The site on this target, the ascorbate-specific PTS system EIIA component from Weissella, poses a mixed chemical problem. Leucine-rich helical surface lies beside loops that present backbone groups, a tyrosine and histidines, so an antibody Fv has to cover greasy side chains while accommodating polar atoms. All structures and binding outcomes here are computed from predicted complexes, not measured.

Target sequence: MLKKLLNEKTIQISDDLFDRKDWRKAITVAAQPLLEECVIKSTYVEAMIKNVEEAGPYINIGPKIALAHAKSSNDVNQVGISLLKTNSAVDLVNAEHPVTLWFVLAAPDDTSHLKLLQELTQLLMDKDLLLQLNEASTIRAIADIIESVNIK

Starting Fv: VH: QVQLVESGGGVVQPGRSLRLSCAASGFTLNLYSLHWVRQAPGKGLEWVAIIRFLWDIKYYADSVKGRFTISRDNSKNTLHLQMNSLRAEDTAIYYCARYIGIIPFFPGLGGLDVWGQGTTVTVSS VL: QSVLTQPPSVSEAPRQRVTISCSGSSSNIGGQIVNWYQQFPGKAPKLLIYYNNKRPSGVSDRFSGSKSGTSASLAISGLQSEDEAYYYCAAFDGSRFEYVFGGGTKLTVL

This is the structural model for those sequences.
Amino acid sequence: MLKKLLNEKTIQISDDLFDRKDWRKAITVAAQPLLEECVIKSTYVEAMIKNVEEAGPYINIGPKIALAHAKSSNDVNQVGISLLKTNSAVDLVNAEHPVTLWFVLAAPDDTSHLKLLQELTQLLMDKDLLLQLNEASTIRAIADIIESVNIK
Amino acid sequence: QVQLVESGGGVVQPGRSLRLSCAASGFTLNLYSLHWVRQAPGKGLEWVAIIRFLWDIKYYADSVKGRFTISRDNSKNTLHLQMNSLRAEDTAIYYCARYIGIIPFFPGLGGLDVWGQGTTVTVSS
Amino acid sequence: QSVLTQPPSVSEAPRQRVTISCSGSSSNIGGQIVNWYQQFPGKAPKLLIYYNNKRPSGVSDRFSGSKSGTSASLAISGLQSEDEAYYYCAAFDGSRFEYVFGGGTKLTVL
């Protein structure tokens, strides 16, 4: 499931430097492939940003890794995931939470994404794969790493 | 049966160190985030520290930061709390607890489902 | 001085209903899951309510949880003498990156 949804269409590498404090732009850009494929509506992007504004940088799930997510709603048409890798770290809310890997997760209900999350967990637990993701310089290199995840 | 058992409590003088252990049975520690929570005599629960299953990321309450270290030994299925520079305010029952959540790498989407019975630490001159 | 605010005590007659309030902020209760713990004297805490309003196996349906805005509530219906305990709300705080407890509420059944 992960390699079907996270592919060359939904993976991006930033070719511009964001302002280090512009985490709202990072989430918005990370969500763009899902908007273009009609997986989500723009109100889902607004909801993800509002959640961080209100609850703090809780989406910082690991070293330089964020997983943006909002409550399931009519704003989501199907399960989707995207990844933005930024060339330089962008501070999520404050300087204690620098991020370079921006995942966006969307699900139309509370259960349809569970298998995707299990597969994503396999990737995130593998320190060597995460090091490769951080060093990758092309979208295809990132896609190859995602395709190499052994899913049981 | 899933179980946590704390040990290593005792009476110590201020400024000394103590090492608490928490033995897990019925589950594998490295698949869960684990917490220490303490309770001073006659007081409420106070969160102390977490070690997350993802990358063993550690967070501490401000009251213990720099003095306490949480760790785990996966080969012995045990959790530890190294407590240095102990103060009278550290006097409490110390519990270890297992965190379980629907999305295991989000720190805010779960709760503490299994608790040990606690071990008592008394810091007095 | 707890991050989450609870009344120190509540009391009510047997078979009646009581609610215990828990007040926080957008960084904890507002944006995160609220849990409730029950603690009898001399015993370890026990998970009573998780994920705002769900009950673990073995917890009576007389206990219910709810959350609205930055506040949460535990309701106990059909009060029994064995419900006398301390009750704690808890949540993760996304700005502190810490798990936080309320000060606790002592329930007395009159």

Residues are numbered sequentially along each chain, not by an antibody convention. Each step is compared with the parent sequence, the best design up to that point.

## Step 1: heavy-chain F53S

With heavy-chain F53S, predicted association with the target deteriorates. In CDR-H2, the phenylalanine rests against target T121 and M125, whereas serine makes no lasting contact. It is probably too short and polar to cover that helical surface. F53 stays.

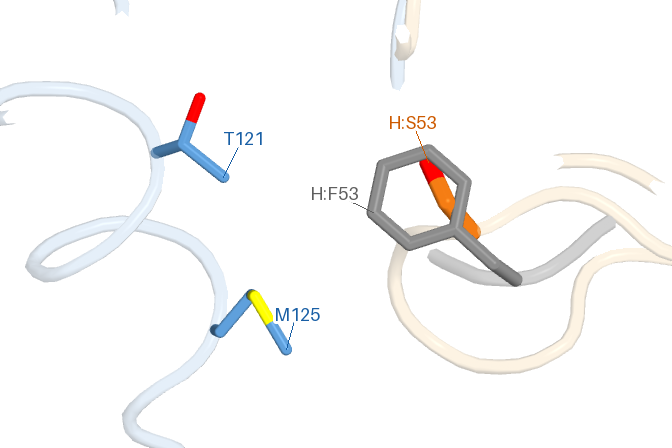
Heavy-chain F53S beside target T121 and M125, with the old side chain gray, the new one orange and target residues blue. Dashes in these pictures mark polar contacts in a single prediction; the text follows the consensus of the predictions, so the two can differ.

## Step 2: heavy-chain I57L and F105L

The computed effect of heavy-chain I57L and F105L together is an improvement in binding. In CDR-H2, I57 only grazes target I61, G62 and P63, while leucine settles against G62 and P63. In CDR-H3, F105 reaches target I61, L67, L117, L120, T121 and L124, of which leucine keeps I61, L120 and T121. Better loop packing or an easier fit for the smaller side chain could explain the gain, but neither change is tested alone. Both carry forward.

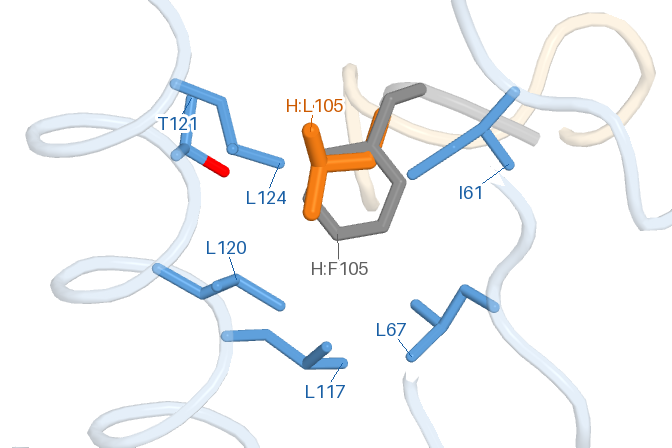
Heavy-chain F105L among target I61, L67, L117, L120, T121 and L124.

## Step 3: heavy-chain G111Y

Heavy-chain G111Y yields a binder predicted to be tighter. Neither residue at this CDR-H3 position engages the target steadily, so contacts do not explain the result. Replacing glycine may restrict the loop's flexibility. Y111 joins the parent sequence.

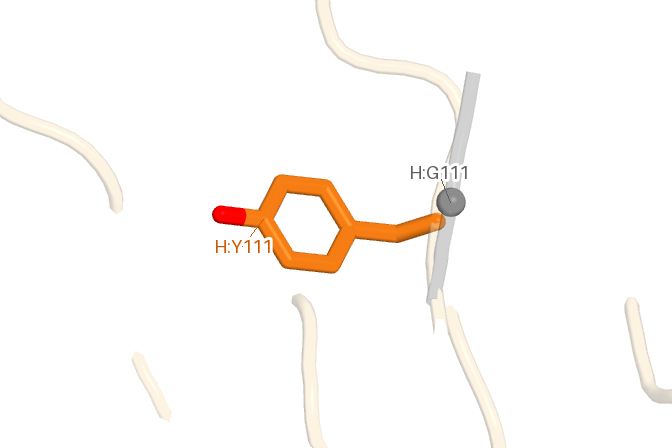
Heavy-chain G111Y, with no target residue close enough to draw.

## Step 4: heavy-chain G108Y

The binder with heavy-chain G108Y is a stronger predicted hit than the parent sequence. Where this CDR-H3 glycine offers no stable contact, tyrosine lies against target Y58 and hydrogen-bonds to target H69. An aromatic ring with a polar tip seems well suited to that pair.

Heavy-chain F106 and P107 also pick up target L117 and I61, respectively, while heavy-chain W55 loses target I65 and heavy-chain L105 loses target T121. Y108 is kept.

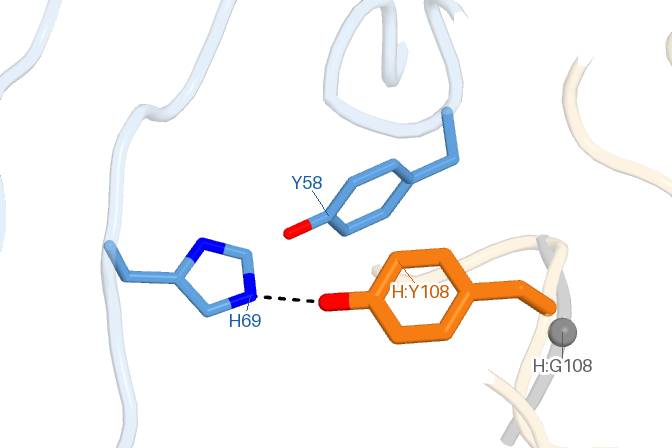
Heavy-chain G108Y beside target Y58 and H69.

## Step 5: heavy-chain L57R

Swap in heavy-chain L57R and the modelled binding ends up weaker. Arginine keeps leucine's contact with target G62, adds P63 and hydrogen-bonds to the G62 backbone. However, neighboring heavy-chain W55 loses target I61, G62 and L124 while picking up K127. Displacing that tryptophan may cost more than the new bond and scattered gains elsewhere repay. L57 stays.

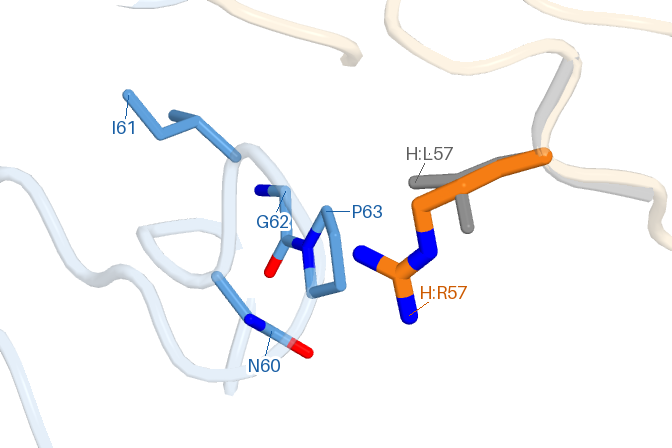
Heavy-chain L57R beside target N60, I61, G62 and P63.

## Step 6: heavy-chain L34M

With heavy-chain L34M, association seems to hold in the prediction. This conservative CDR-H1 change makes no consistent target contact before or after. Heavy-chain L105 regains target T121 without evident benefit, and the parent sequence keeps L34.

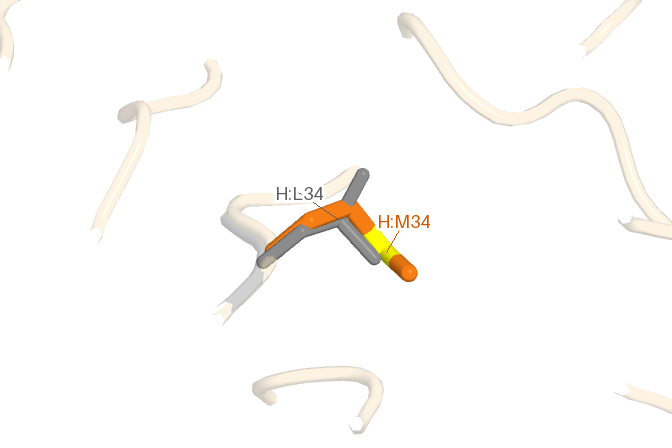
Heavy-chain L34M, with no target residue near enough to show.

## Step 7: heavy-chain I103F

The predicted effect of heavy-chain I103F on binding is neutral. Both side chains reach from CDR-H3 to target L114 and L117. This helical patch apparently accepts either hydrophobic shape, with no reward for extra bulk. I103 remains.

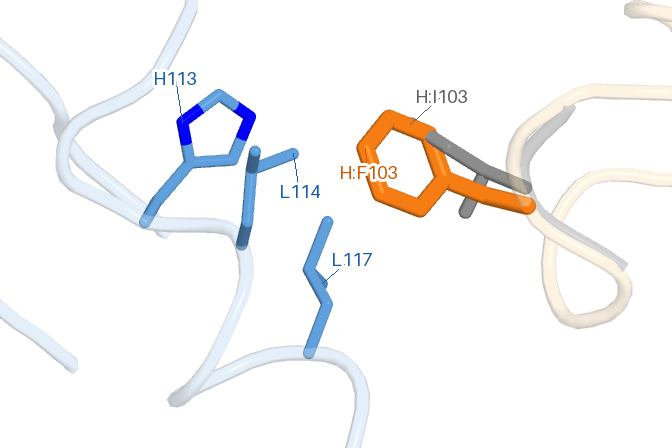
Heavy-chain I103F near target H113, L114 and L117.

## Step 8: heavy-chain F106V and light-chain G94I

Heavy-chain F106V and light-chain G94I together yield a far looser predicted binder. In the parent sequence, F106 spans target I61, L67, H69 and L117, and G94 in CDR-L3 skims the target's A55 to Y58 stretch. The variant has no reliably placed complex, so its contacts cannot be read. Valine may underfill the ring's space, or isoleucine may crowd the target loop, but the two effects cannot be separated. Neither change is kept.

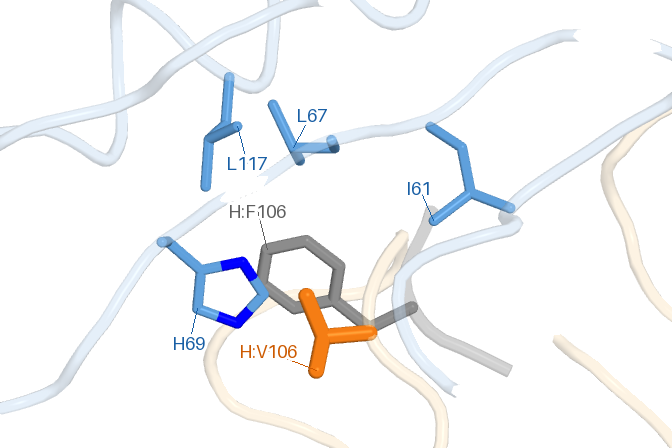
Heavy-chain F106V with target I61, L67, H69 and L117.

## Step 9: heavy-chain Y108F

The binder with heavy-chain Y108F is computed to be a weaker hit. Removing just the hydroxyl costs both the hydrogen bond to target H69 and the steady packing against target Y58. Light-chain F97 also loses target Y58 and N60, amid other shifts. The hydroxyl plausibly anchors the ring and helps organize its surroundings. Y108 stays.

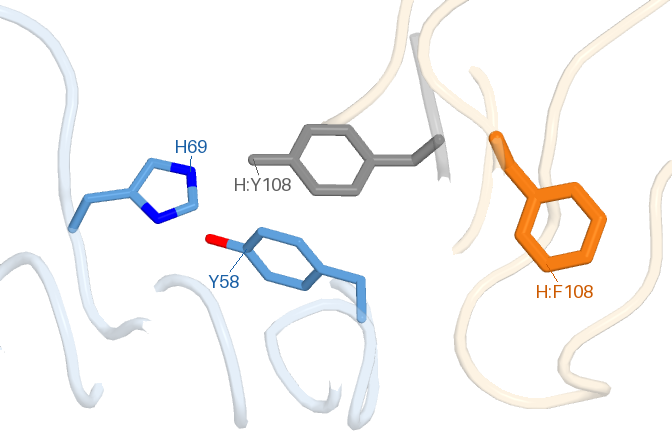
Heavy-chain Y108F next to target Y58 and H69.

## Step 10: light-chain Q32F

Swap in light-chain Q32F and the binder is expected to be stronger. The CDR-L1 glutamine only brushes target A55 and Y58, while phenylalanine sits against both. A flat nonpolar ring probably matches their methyl group and aromatic surface better than a flexible amide does. Light-chain S26 loses its packing with target E54, and heavy-chain L105 recovers target T121. F32 carries forward.

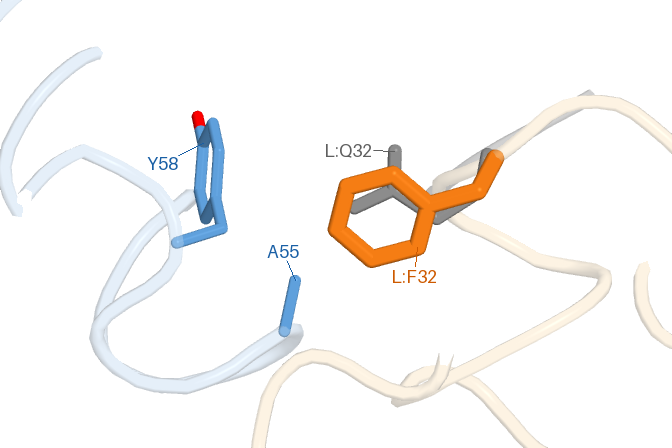
Light-chain Q32F beside target A55 and Y58.

## Step 11: light-chain P56A

With light-chain P56A, modelled association holds about level. Neither residue at this CDR-L2 position maintains a target contact, and the interface seems not to depend on proline's rigidity here. P56 is retained.

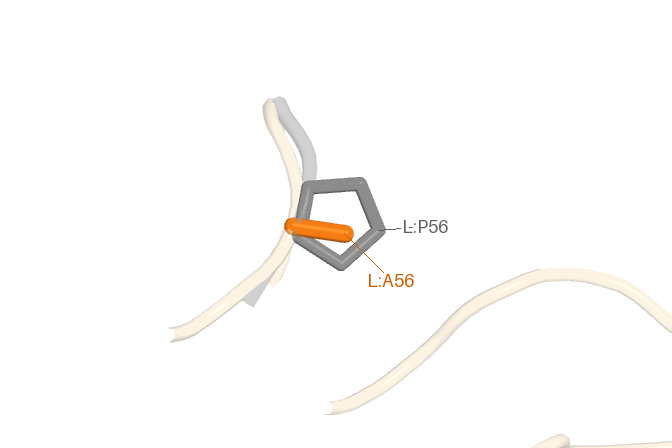
Light-chain P56A, with no target residue within drawing range.

## Step 12: heavy-chain Y108N and light-chain F92L

The effect of heavy-chain Y108N with light-chain F92L is a large reduction in predicted binding. Asparagine only grazes target Y58 and H69, without tyrosine's hydrogen bond, and in CDR-L3 leucine loses the faint contact F92 has with target Y58. Heavy-chain W55 and P107 also lose contacts, though other heavy-chain residues gain some on the target helix. Asparagine is probably too short to replace tyrosine, but either change could contribute. Both are dropped.

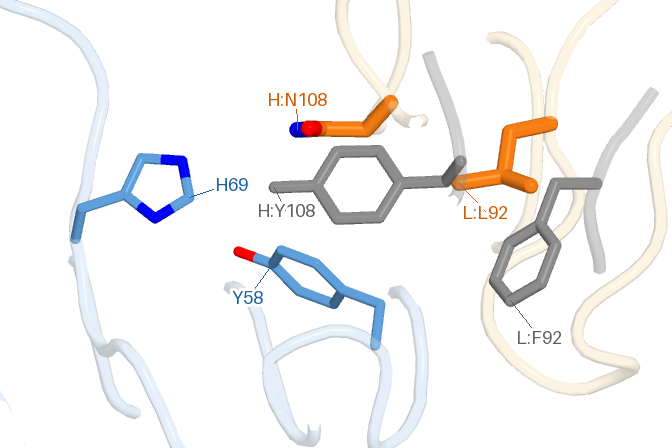
Heavy-chain Y108N and light-chain F92L with target Y58 and H69.

## Step 13: light-chain S27Y

Light-chain S27Y yields a binder predicted to be equivalent to the parent sequence. In CDR-L1, serine contacts target A55, and tyrosine extends this to E54 and G56. Light-chain S26 regains packing with target E54, but light-chain S95 loses its backbone hydrogen bond to target A55. The gains and the loss may cancel, and S27 stays.

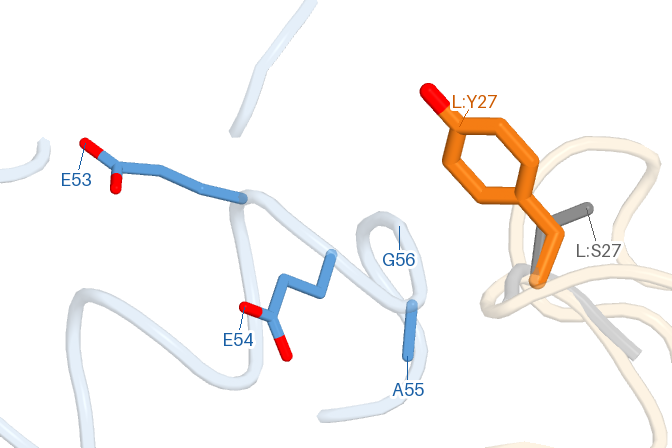
Light-chain S27Y along target E53, E54, A55 and G56.

## Step 14: heavy-chain F106T

The binder with heavy-chain F106T is a weaker hit in the prediction. Phenylalanine bridges target I61, L67, H69 and L117, whereas threonine retains only a glancing contact with I61. A small polar side chain likely leaves this mostly hydrophobic surface uncovered. F106 stays.

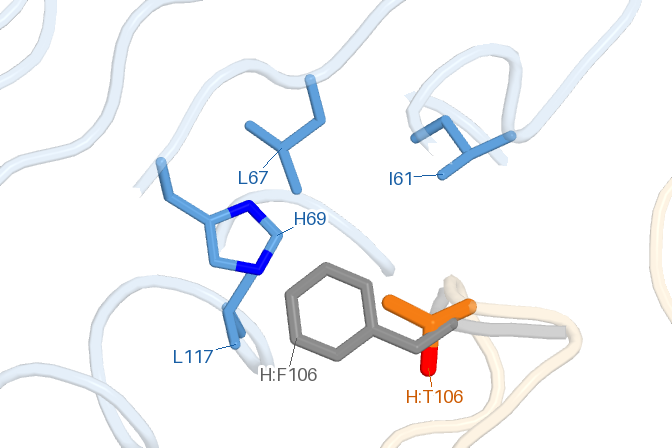
Heavy-chain F106T facing target I61, L67, H69 and L117.

## Step 15: heavy-chain R52Y

Swap in heavy-chain R52Y and predicted binding ends up far weaker. The CDR-H2 arginine hydrogen-bonds to the backbone of target I61, while tyrosine finds no stable contact. Heavy-chain W55 loses target G62 and heavy-chain P107 loses target I61, while CDR-H2 gains contacts around target T121 to D126. Arginine's long, flexible donor probably pins the target loop in a way the rigid ring cannot. R52 stays.

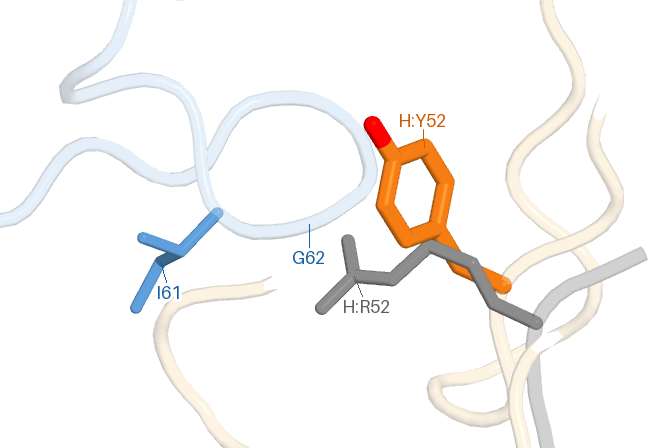
Heavy-chain R52Y beside target I61 and G62.

## The resulting Fv

The best design is the one from step 10, carrying heavy-chain I57L, F105L, G108Y and G111Y with light-chain Q32F. It is predicted to bind far better than the starting Fv, with a confidently modelled interface.

Final Fv: VH: QVQLVESGGGVVQPGRSLRLSCAASGFTLNLYSLHWVRQAPGKGLEWVAIIRFLWDLKYYADSVKGRFTISRDNSKNTLHLQMNSLRAEDTAIYYCARYIGIIPLFPYLGYLDVWGQGTTVTVSS VL: QSVLTQPPSVSEAPRQRVTISCSGSSSNIGGFIVNWYQQFPGKAPKLLIYYNNKRPSGVSDRFSGSKSGTSASLAISGLQSEDEAYYYCAAFDGSRFEYVFGGGTKLTVL

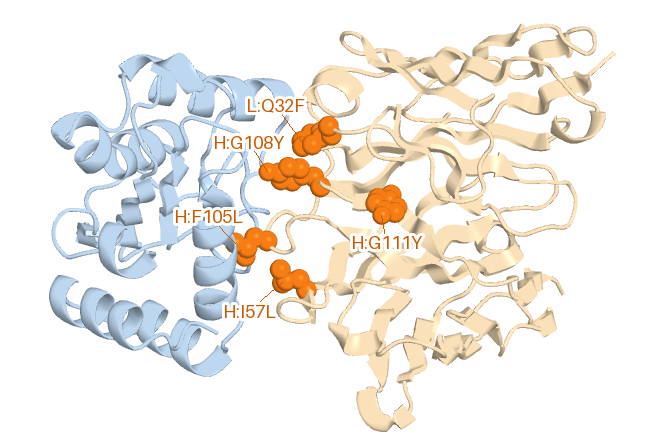
The final complex, with the target pale blue, the binder pale orange and side chains that differ from the start as orange spheres.

## What this target wants

The predictions favor hydrophobic coverage held by well-placed hydrogen bonds. The clearest polar preferences are heavy-chain R52 for the target I61 backbone and heavy-chain Y108, hydroxyl included, for target H69 and Y58. Aromatic rings are favored at heavy-chain 106, over target I61, L67 and L117, and at light-chain 32, against target A55 and Y58. Heavy-chain W55 and light-chain F97 also make broad contacts, though neither is varied.

Leucines at heavy-chain 57 and 105 are favored as a pair, and heavy-chain 103 accepts isoleucine or phenylalanine. Heavy-chain Y111 and F53 are preferred to glycine and serine, respectively, although neither holds a steady target contact in the final model.

The predictions argue against small polar residues at heavy-chain 53 or 106, tyrosine at heavy-chain 52, and removing the heavy-chain Y108 hydroxyl. They also caution against added bulk that disturbs existing contacts: arginine at heavy-chain 57 and tyrosine at light-chain 27 both reach more of the target, yet neither improves computed binding.